# Tuning an antibody Fv against a Terriglobia plasmid stabilization system protein

The starting design is an antibody Fv that sits across the helices and an N-terminal strand of its target, a plasmid stabilization system protein from Terriglobia.

Target sequence: MKIEFLPRAEGDIIRQFRYYLVEQEAPMTAMRFREAVIESVKHLQPHPPIGSLFPGSIPGLRSWPVKGFEMIRIYYFEAPGCLRVVRVLHGKREVRRILKWEE

Starting Fv: VH: QVQLQQPGAELVQPGTSVRLSCKASGYTFTTYAMHWVKQRPGQGLEWIGEIFPYVGFANYNEKFKTKATLTVDKSSSTAYMQLSSLTSEDSAVYYCTRDLLFTMILAYWGQGTLVTVSA VL: DIQMTQSPASLSASVGETVTITCRASGNISFWLAWYQQKQGKSPQLLVYNTNNLADGVPSRFSGSESGTQYSLKINSLQPEDFGSYYCQHSGYTPATFGSGTKLELK

Structure prediction before any mutation:
């Protein structure tokens, strides 16, 4: 199964990483966050339906918490032969706001 | 285009130190980690470590933790690696390389610096 | 640490042949695997990342695949510019480790 990070998901990860690294002055937390994202996507890849369905305008959109950073969730859907990571966001309010803009 | 410029060669004495440079251009230097990789003649590639330029935090392969010191100069967009207590085992080509974002996919490489430690 | 066992160490082939290079990971790295090409006297170049994604500008005669902990790079219809060394690398964990390399030589 092919794994694809959409540009906005990559931007989300960069923003969160820099939040820990720069704004929180917590480089070890930033490193742990990066590893947690890597591990969470590894966990999803063989079993995409384990994530919770997120009802809305994107059919089949699912979410999965980043292990150790559970307020941050990976938002993804499965396409034929591909798992697409759409966003990586803190809190459910962010997702509703952002999905409204992506429509 | 992303470019990583390294000097071609350094000839050094055993027991001394050397500082290798890697000047970056074509992207925002502070956004991405810079990685360093060692290649001995006729041998494979070894990952030495990474540095995050914005704060200067470095994460090392344990094998190289006492051998290499990674630093940056943000004002000149230059990454450095100092190799200490040089021996013939340190004679190699050393590459700086930049990853794609949050994985260790090494997409952009310098031309490498050949370090020769003469006996 | 994850070790990457690459085979063969060397391979001779003619232009137009199809070759396959393999790596085996000592543990579960999922899709976090990359392939690099290194021509003599040059730096490595990224060919494939995330097991089967071609890097920009890489011809479609290159392809990556996986089966369990075994990963393959296939080169269809070899061209003169394809001769050189090839390395696999797991890309998800620190320290990153590389396979020992495969030297692809003109027969």
């Amino acid at each position: 199964m092919k794994i694809e990070f959409l540009p906005r998901a990559e931007g989300d990860i960069i923003r969160q990483f820099r939040y820990y690294l720069v704004e929180q002055e917590a480089p070890m937390t930033a490193m742990r966050f990066r590893e947690a994202v890597i591990e969470s996507v590894k966990h999803l890849q063989p079993h995409p339906p384990i994530g919770s369905l997120f009802p809305g305008s994107i059919p089949g959109l699912r979410s999965w918490p980043v292990k150790g950073f559970e307020m941050i969730r990976i938002y993804y859907f499965e396409a034929p032969g591909c798992l697409r990571v759409v966003r990586v966001l803190h809190g459910k309010r962010e997702v509703r706001r952002i999905l409204k803009w992506e429509e | 285009q992303v470019q990583l410029q390294q000097p071609g060669a350094e000839l050094v004495q055993p027991g001394t130190s050397v500082r290798l440079s890697c000047k970056a251009s074509g992207y925002t230097f502070t956004t991405y980690a810079m990685h360093w990789v060692k290649q001995r003649p006729g041998q494979g590639l070894e990952w030495i470590g990474e540095i995050f330029p914005y704060v200067g935090f470095a994460n090392y392969n344990e094998k190289f933790k006492t051998k290499a010191t990674l630093t940056v100069d943000k004002s000149s967009s230059t990454a450095y690696m100092q190799l200490s207590s040089l021996t013939s085992e340190d004679s190699a080509v050393y590459y700086c390389t930049r990853d794609l974002l949050f994985t260790m996919i090494l997409a952009y490489w310098g031309q490498g610096t050949l370090v020769t430690v003469s006996a | 640490d994850i070790q990457m066992t690459q085979s063969p160490a060397s391979l001779s082939a003619s232009v137009g042949e199809t070759v396959t290079i393999t790596c085996r990971a000592s543990g579960n790295i999922s899709f976090w695997l990359a392939w690099y090409q290194q021509k003599q006297g040059k730096s490595p170049q990224l060919l494939v990342y995330n097991t089967n994604n071609l890097a920009d500008g890489v011809p479609s005669r290159f392809s990556g695949s996986e089966s369990g902990t075994q990963y393959s790079l296939k080169i269809n219809s070899l061209q003169p510019e394809d001769f050189g060394s090839y390395y696999c690398q797991h890309s998800g964990y620190t320290p990153a480790t590389f396979g020992s390399g495969t030297k692809l030589e003109l027969k």

Numbering is sequential along each chain. Binder residues carry VH or VL, and unprefixed residues belong to the target. All structures and binding effects here are computed predictions, not measurements.

CDR-H2 lays VH F52, VH Y54, VH V55 and VH F57 over a hydrophobic patch formed by F17, L21, V22, P27, M28 and M31, while VH E50 makes a salt bridge with R34. In CDR-H3, VH F102 meets I13 and R34. VL F31 and VL W32 span strand residues I3 and F5 and the helix carrying I38 and V41, and VL Y93 hydrogen-bonds to E39 and K42.

## VL F31I

For the VL F31I variant, the predicted affinity improves. This CDR-L1 isoleucine touches I3, V41 and Q45, just as phenylalanine does. Nearby, VL E66 gains a hydrogen bond to Q45, while VL N28 and VL Y93 lose theirs to K42. The branched side chain may fit better, though the contacts give no clear reason. This variant becomes the current lead.

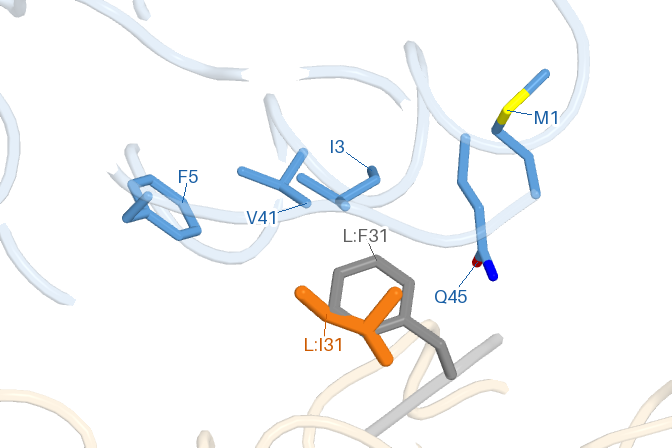
VL F31I, with the old side chain in gray, the new one in orange, and target residues including I3, V41 and Q45 in blue. Only one of the repeated predictions is pictured each time, with dashes for its possible hydrogen bonds; only those that persist from model to model count as bonds in the text.

## VH T31Y and VH Y54F

The computed verdict on VH T31Y with VH Y54F is that binding holds steady. Tyrosine at VH 31 only grazes R18, giving up threonine's hydrogen bond, and the VH T30 backbone bond to R18 goes too. Phenylalanine at VH 54 still covers V22, suggesting that the hydroxyl is dispensable. Neither substitution is kept.

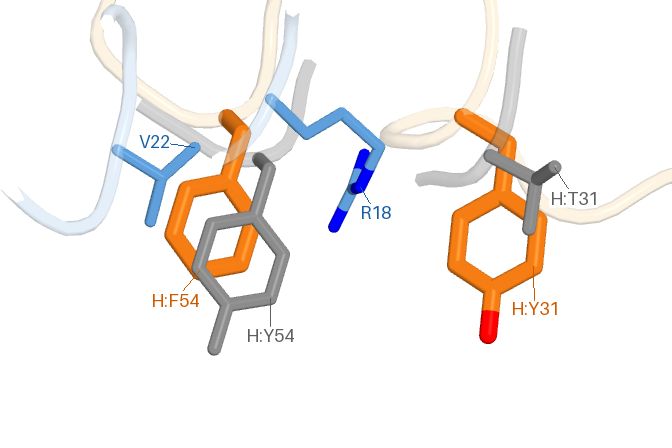
VH T31Y and VH Y54F beside target R18 and V22.

## VH F57Y

In the modelled complex, the VH F57Y variant binds about as favorably as the current lead. Either ring rests against P27 and M31, and the added hydroxyl finds no new partner. Phenylalanine stays.

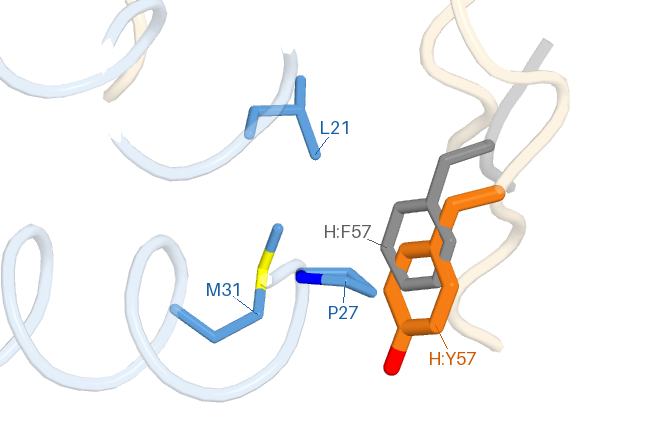
VH F57Y with target L21, P27 and M31.

## VH F52L

The thing to know about VH F52L is that it is predicted to weaken the interaction. Leucine keeps F17 and L21 but no longer reaches M31. Although VH N59 picks up M31, the broad aromatic ring seems to fill this patch better, and it remains in the lead.

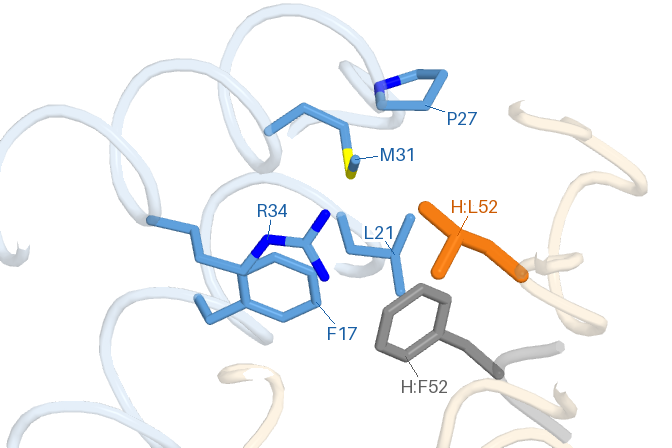
VH F52L near target F17, L21 and M31.

## VH F52M and VH N59F

With VH F52M and VH N59F together, the predicted affinity declines. Methionine retains F17, L21 and M31. The new ring at VH 59 settles against M31, which asparagine only brushes, while VH F57 loses that contact. Either methionine's flexibility or competition for M31 could be responsible, and both substitutions are dropped.

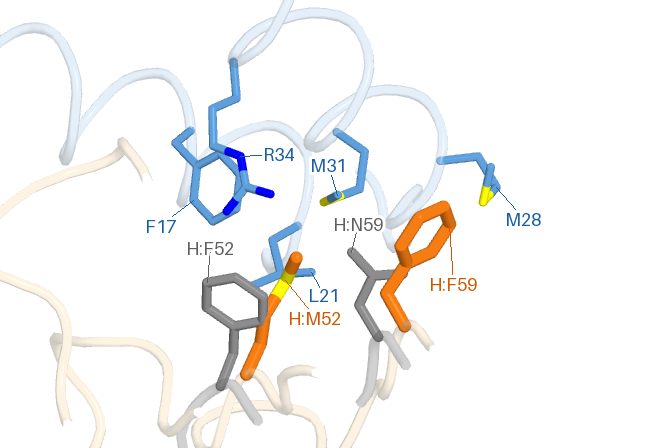
VH F52M and VH N59F with target F17, L21, M28 and M31.

## VH Y32G and VH L101V

For VH Y32G plus VH L101V, the predicted verdict is little change. VH 32 goes from no stable contact to a glancing one with R18. Shortening VH L101 gives up E10 and I14 and leaves only a faint touch on R34, so those leucine contacts may contribute little. The lead is unchanged.

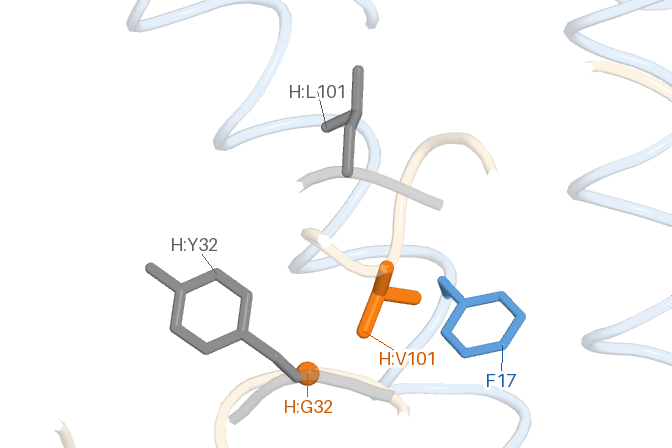
VH Y32G and VH L101V near target F17, with the old binder laid onto the new pose.

## VH F57L and VL Y93F

Modelled with the target, the variant carrying VH F57L and VL Y93F binds less favorably than the current lead. Leucine at VH 57 holds P27 but loses M31. In CDR-L3, phenylalanine keeps I38 and E39 and adds E35, but lacks the hydroxyl that bonds to E39. Either loss could matter, and neither substitution carries forward.

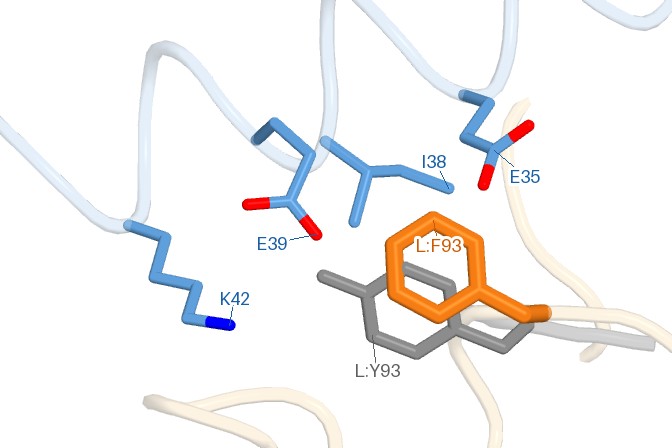
VL Y93F among target E35, I38, E39 and K42.

## VH F57L and VH T103W

Pairing VH F57L with VH T103W is expected to weaken the interaction. This time leucine keeps both P27 and M31. Tryptophan at VH 103 extends threonine's I38 contact to I13, R34 and V37, while VH T30 loses its bond to R18 and VH V55 leaves V22. The bulky ring may shift the fit, or VH 57 may need to be aromatic. The pair is discarded.

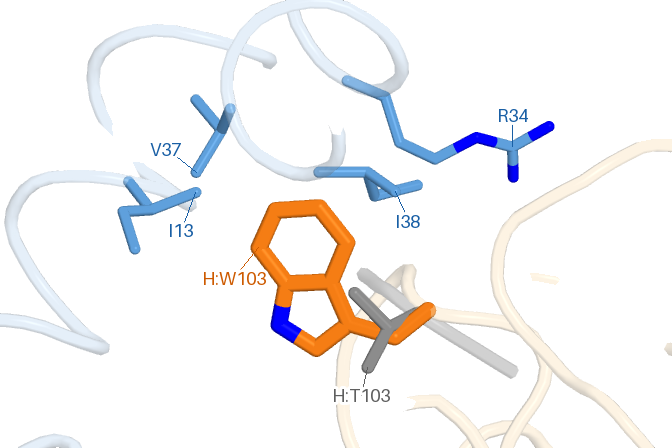
VH T103W with target I13, R34, V37 and I38.

## VH F102W and VH M104L

For the variant with VH F102W and VH M104L, the computed affinity improves. Tryptophan keeps I13, R34 and V37 and also reaches F5 and I38, although a backbone hydrogen bond to R34 is lost. VH 104 goes from skimming R34 to having no stable contact. The indole's wider hydrophobic coverage is a plausible explanation, but neither substitution is tested alone. Both join the lead.

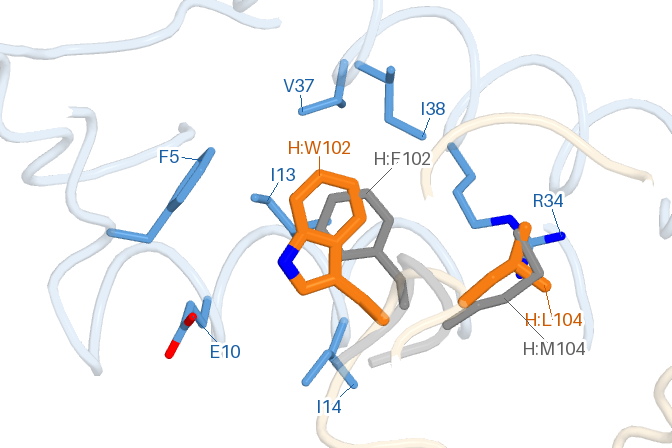
VH F102W and VH M104L with target F5, I13, R34, V37 and I38.

## VH L101N and VL I31N

The verdict on VH L101N with VL I31N is much worse predicted binding. VH 101 trades E10 for I14. At VL 31, a hydrogen bond to the I3 backbone replaces nonpolar contact with that residue. Its neighbors also loosen: VL N28 and VL S30 lose hydrogen bonds to K42 and Q45 respectively, and VL W32 loses V41. Stripping water from the new amides probably costs more than they recover. The lead stands.

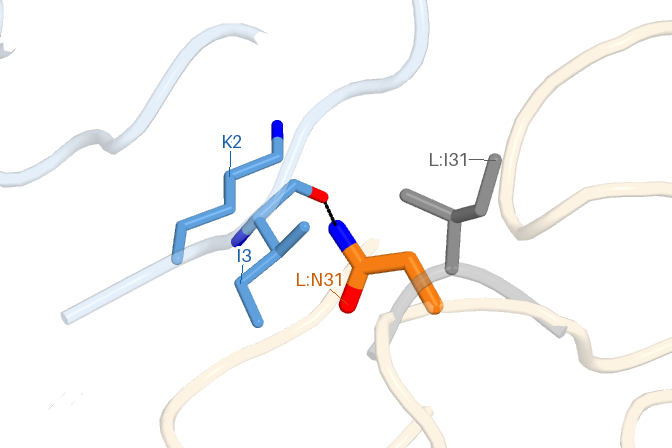
VL I31N beside target K2 and I3, with the old binder laid onto the new pose.

## VH F57Y and VL W32Y

In the modelled complex, the variant combining VH F57Y and VL W32Y binds far less favorably than the current lead. VH 57 keeps its contacts, but tyrosine at VL 32 loses F5 and V41 and holds only I38. Because VH F57Y alone is neutral in an earlier lead, suspicion falls on VL W32Y. Neither is adopted.

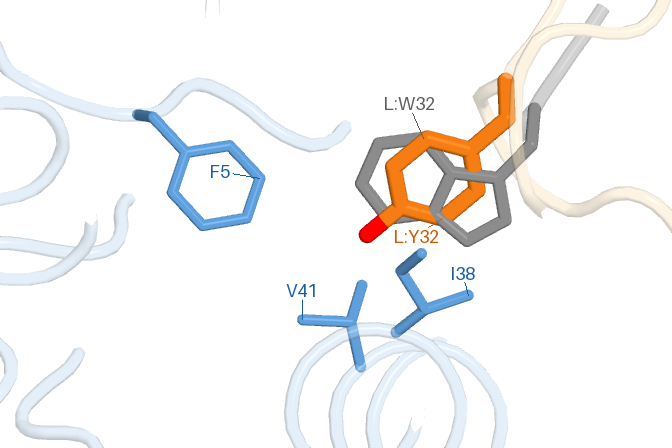
VL W32Y with target F5, I38 and V41.

## VH F52K and VH Y54S

The main point about VH F52K with VH Y54S is that the predicted interaction weakens sharply. The original rings cover F17, L21, M31 and V22. The variant cannot be placed reliably, so its contacts are unknown, but a charge and a small polar group are probably poor partners for that greasy surface. The lead keeps both rings.

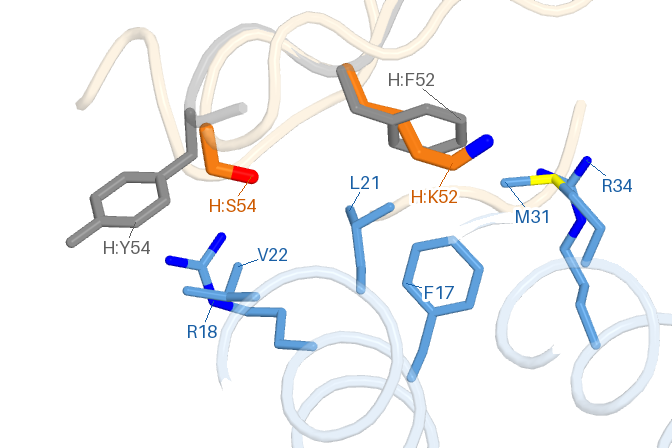
VH F52K and VH Y54S near target F17, L21, V22 and M31, with the variant laid onto the earlier design's pose.

## VL G92D

For the VL G92D variant, the predicted affinity declines. Glycine in this CDR-L3 position hardly reaches I38, whereas aspartate forms a salt bridge with K42. However, VL N28 loses its packing against K42, VH W102 against R34, and VH V55 against V22. The ion pair apparently does not repay that disturbance, and glycine stays.

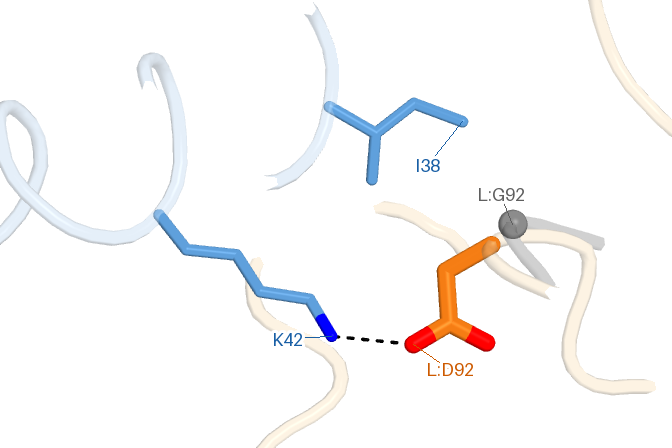
VL G92D beside target I38 and K42.

## VH Y54W and VH F57Y

On VH Y54W plus VH F57Y, the computed verdict is worse binding. VH 54 still meets V22 and VH 57 still meets P27 and M31, so the contacts do not explain it. Given the neutral result for VH F57Y alone, extra bulk at VH 54 is the likelier cause. Neither is kept.

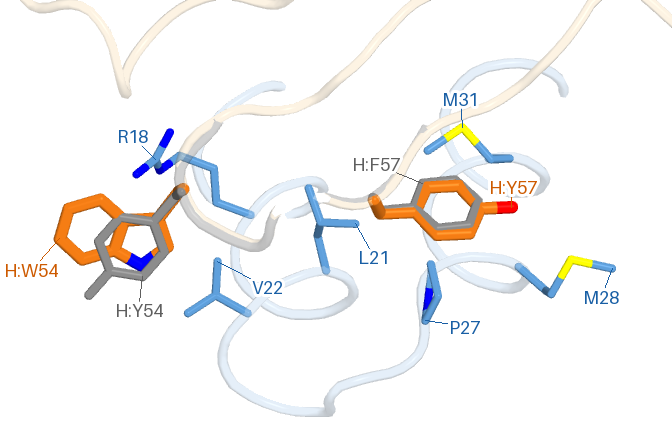
VH Y54W and VH F57Y with target R18, V22, P27 and M31.

## VH Y54V and VL N52S

Modelled with the target, the variant with VH Y54V and VL N52S binds more favorably than the current lead. Valine keeps V22 and also nestles against R18, while serine in CDR-L2 largely gives up asparagine's contact with K2. A compact side chain may suit the helix surface at VH 54, though either substitution could supply the gain. Both carry forward.

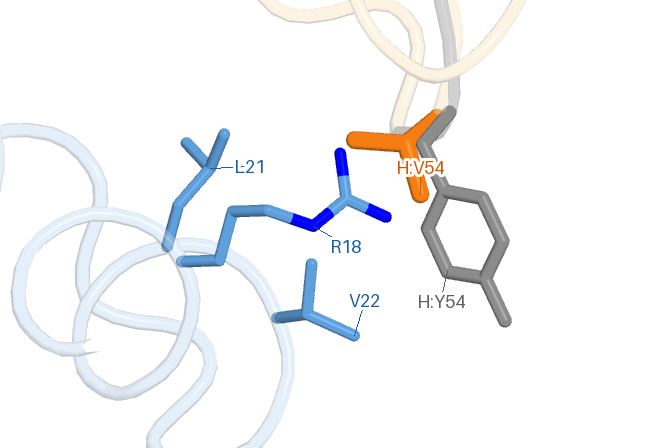
VH Y54V beside target R18, L21 and V22.

## VL W32F

VL W32F is predicted to leave the interaction about where it is. Phenylalanine keeps F5 and I38 and loses V41. Losing V41 is therefore unlikely to explain the tyrosine variant, where the hydroxyl or the loss of F5 is a better suspect. The lead retains tryptophan.

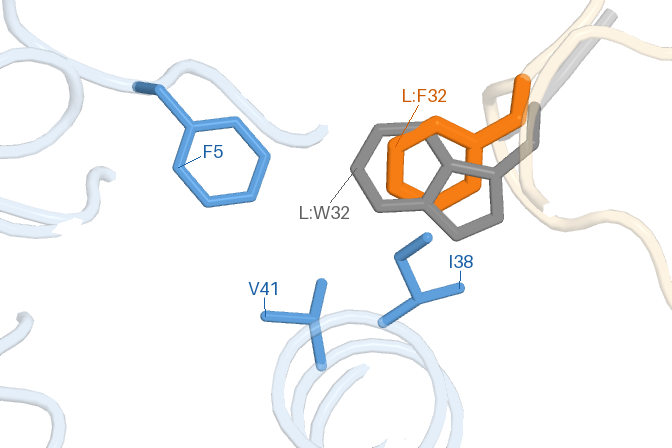
VL W32F with target F5, I38 and V41.

## The final design and what the target wants

The best design carries VH Y54V, VH F102W, VH M104L, VL F31I and VL N52S. It is predicted to bind far better than the start, with a confidently modelled interface.

Final Fv: VH: QVQLQQPGAELVQPGTSVRLSCKASGYTFTTYAMHWVKQRPGQGLEWIGEIFPVVGFANYNEKFKTKATLTVDKSSSTAYMQLSSLTSEDSAVYYCTRDLLWTLILAYWGQGTLVTVSA VL: DIQMTQSPASLSASVGETVTITCRASGNISIWLAWYQQKQGKSPQLLVYNTSNLADGVPSRFSGSESGTQYSLKINSLQPEDFGSYYCQHSGYTPATFGSGTKLELK

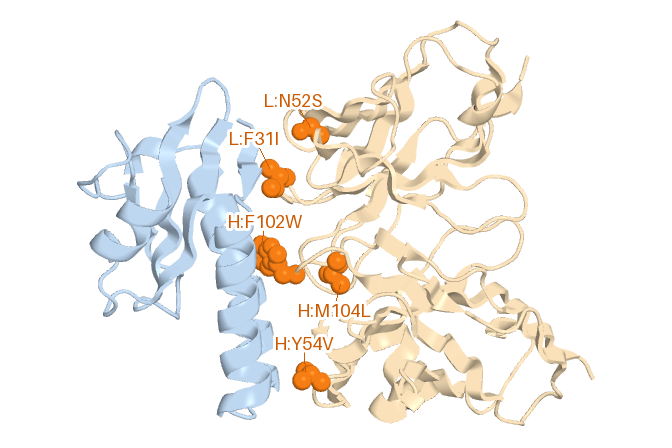
The whole final complex, with the target in pale blue, the binder in pale orange, and side chains that differ from the start as orange spheres.

The predictions favor hydrophobic side chains sized to each site. Over F17, L21, P27 and M31, that means phenylalanine at VH 52 and phenylalanine or tyrosine at VH 57. Around I3, F5 and I38, it means isoleucine at VL 31 and tryptophan or phenylalanine at VL 32. Tryptophan at VH 102, bridging strand and helices, and valine at VH 54 also appear favored, though each arrives with a second substitution. The final model retains polar links from VH E50 to R34 and from VL Y93 to E39 and K42.

The predictions argue against leucine at VH 52 and aspartate at VL 92. Paired substitutions also cast doubt on polar or charged residues at VH 52 and VL 31, tyrosine at VL 32, and tryptophan at VH 54 or VH 103. On this target, a new salt bridge or a larger footprint does not by itself improve predicted binding, so check what the neighboring residues give up in return.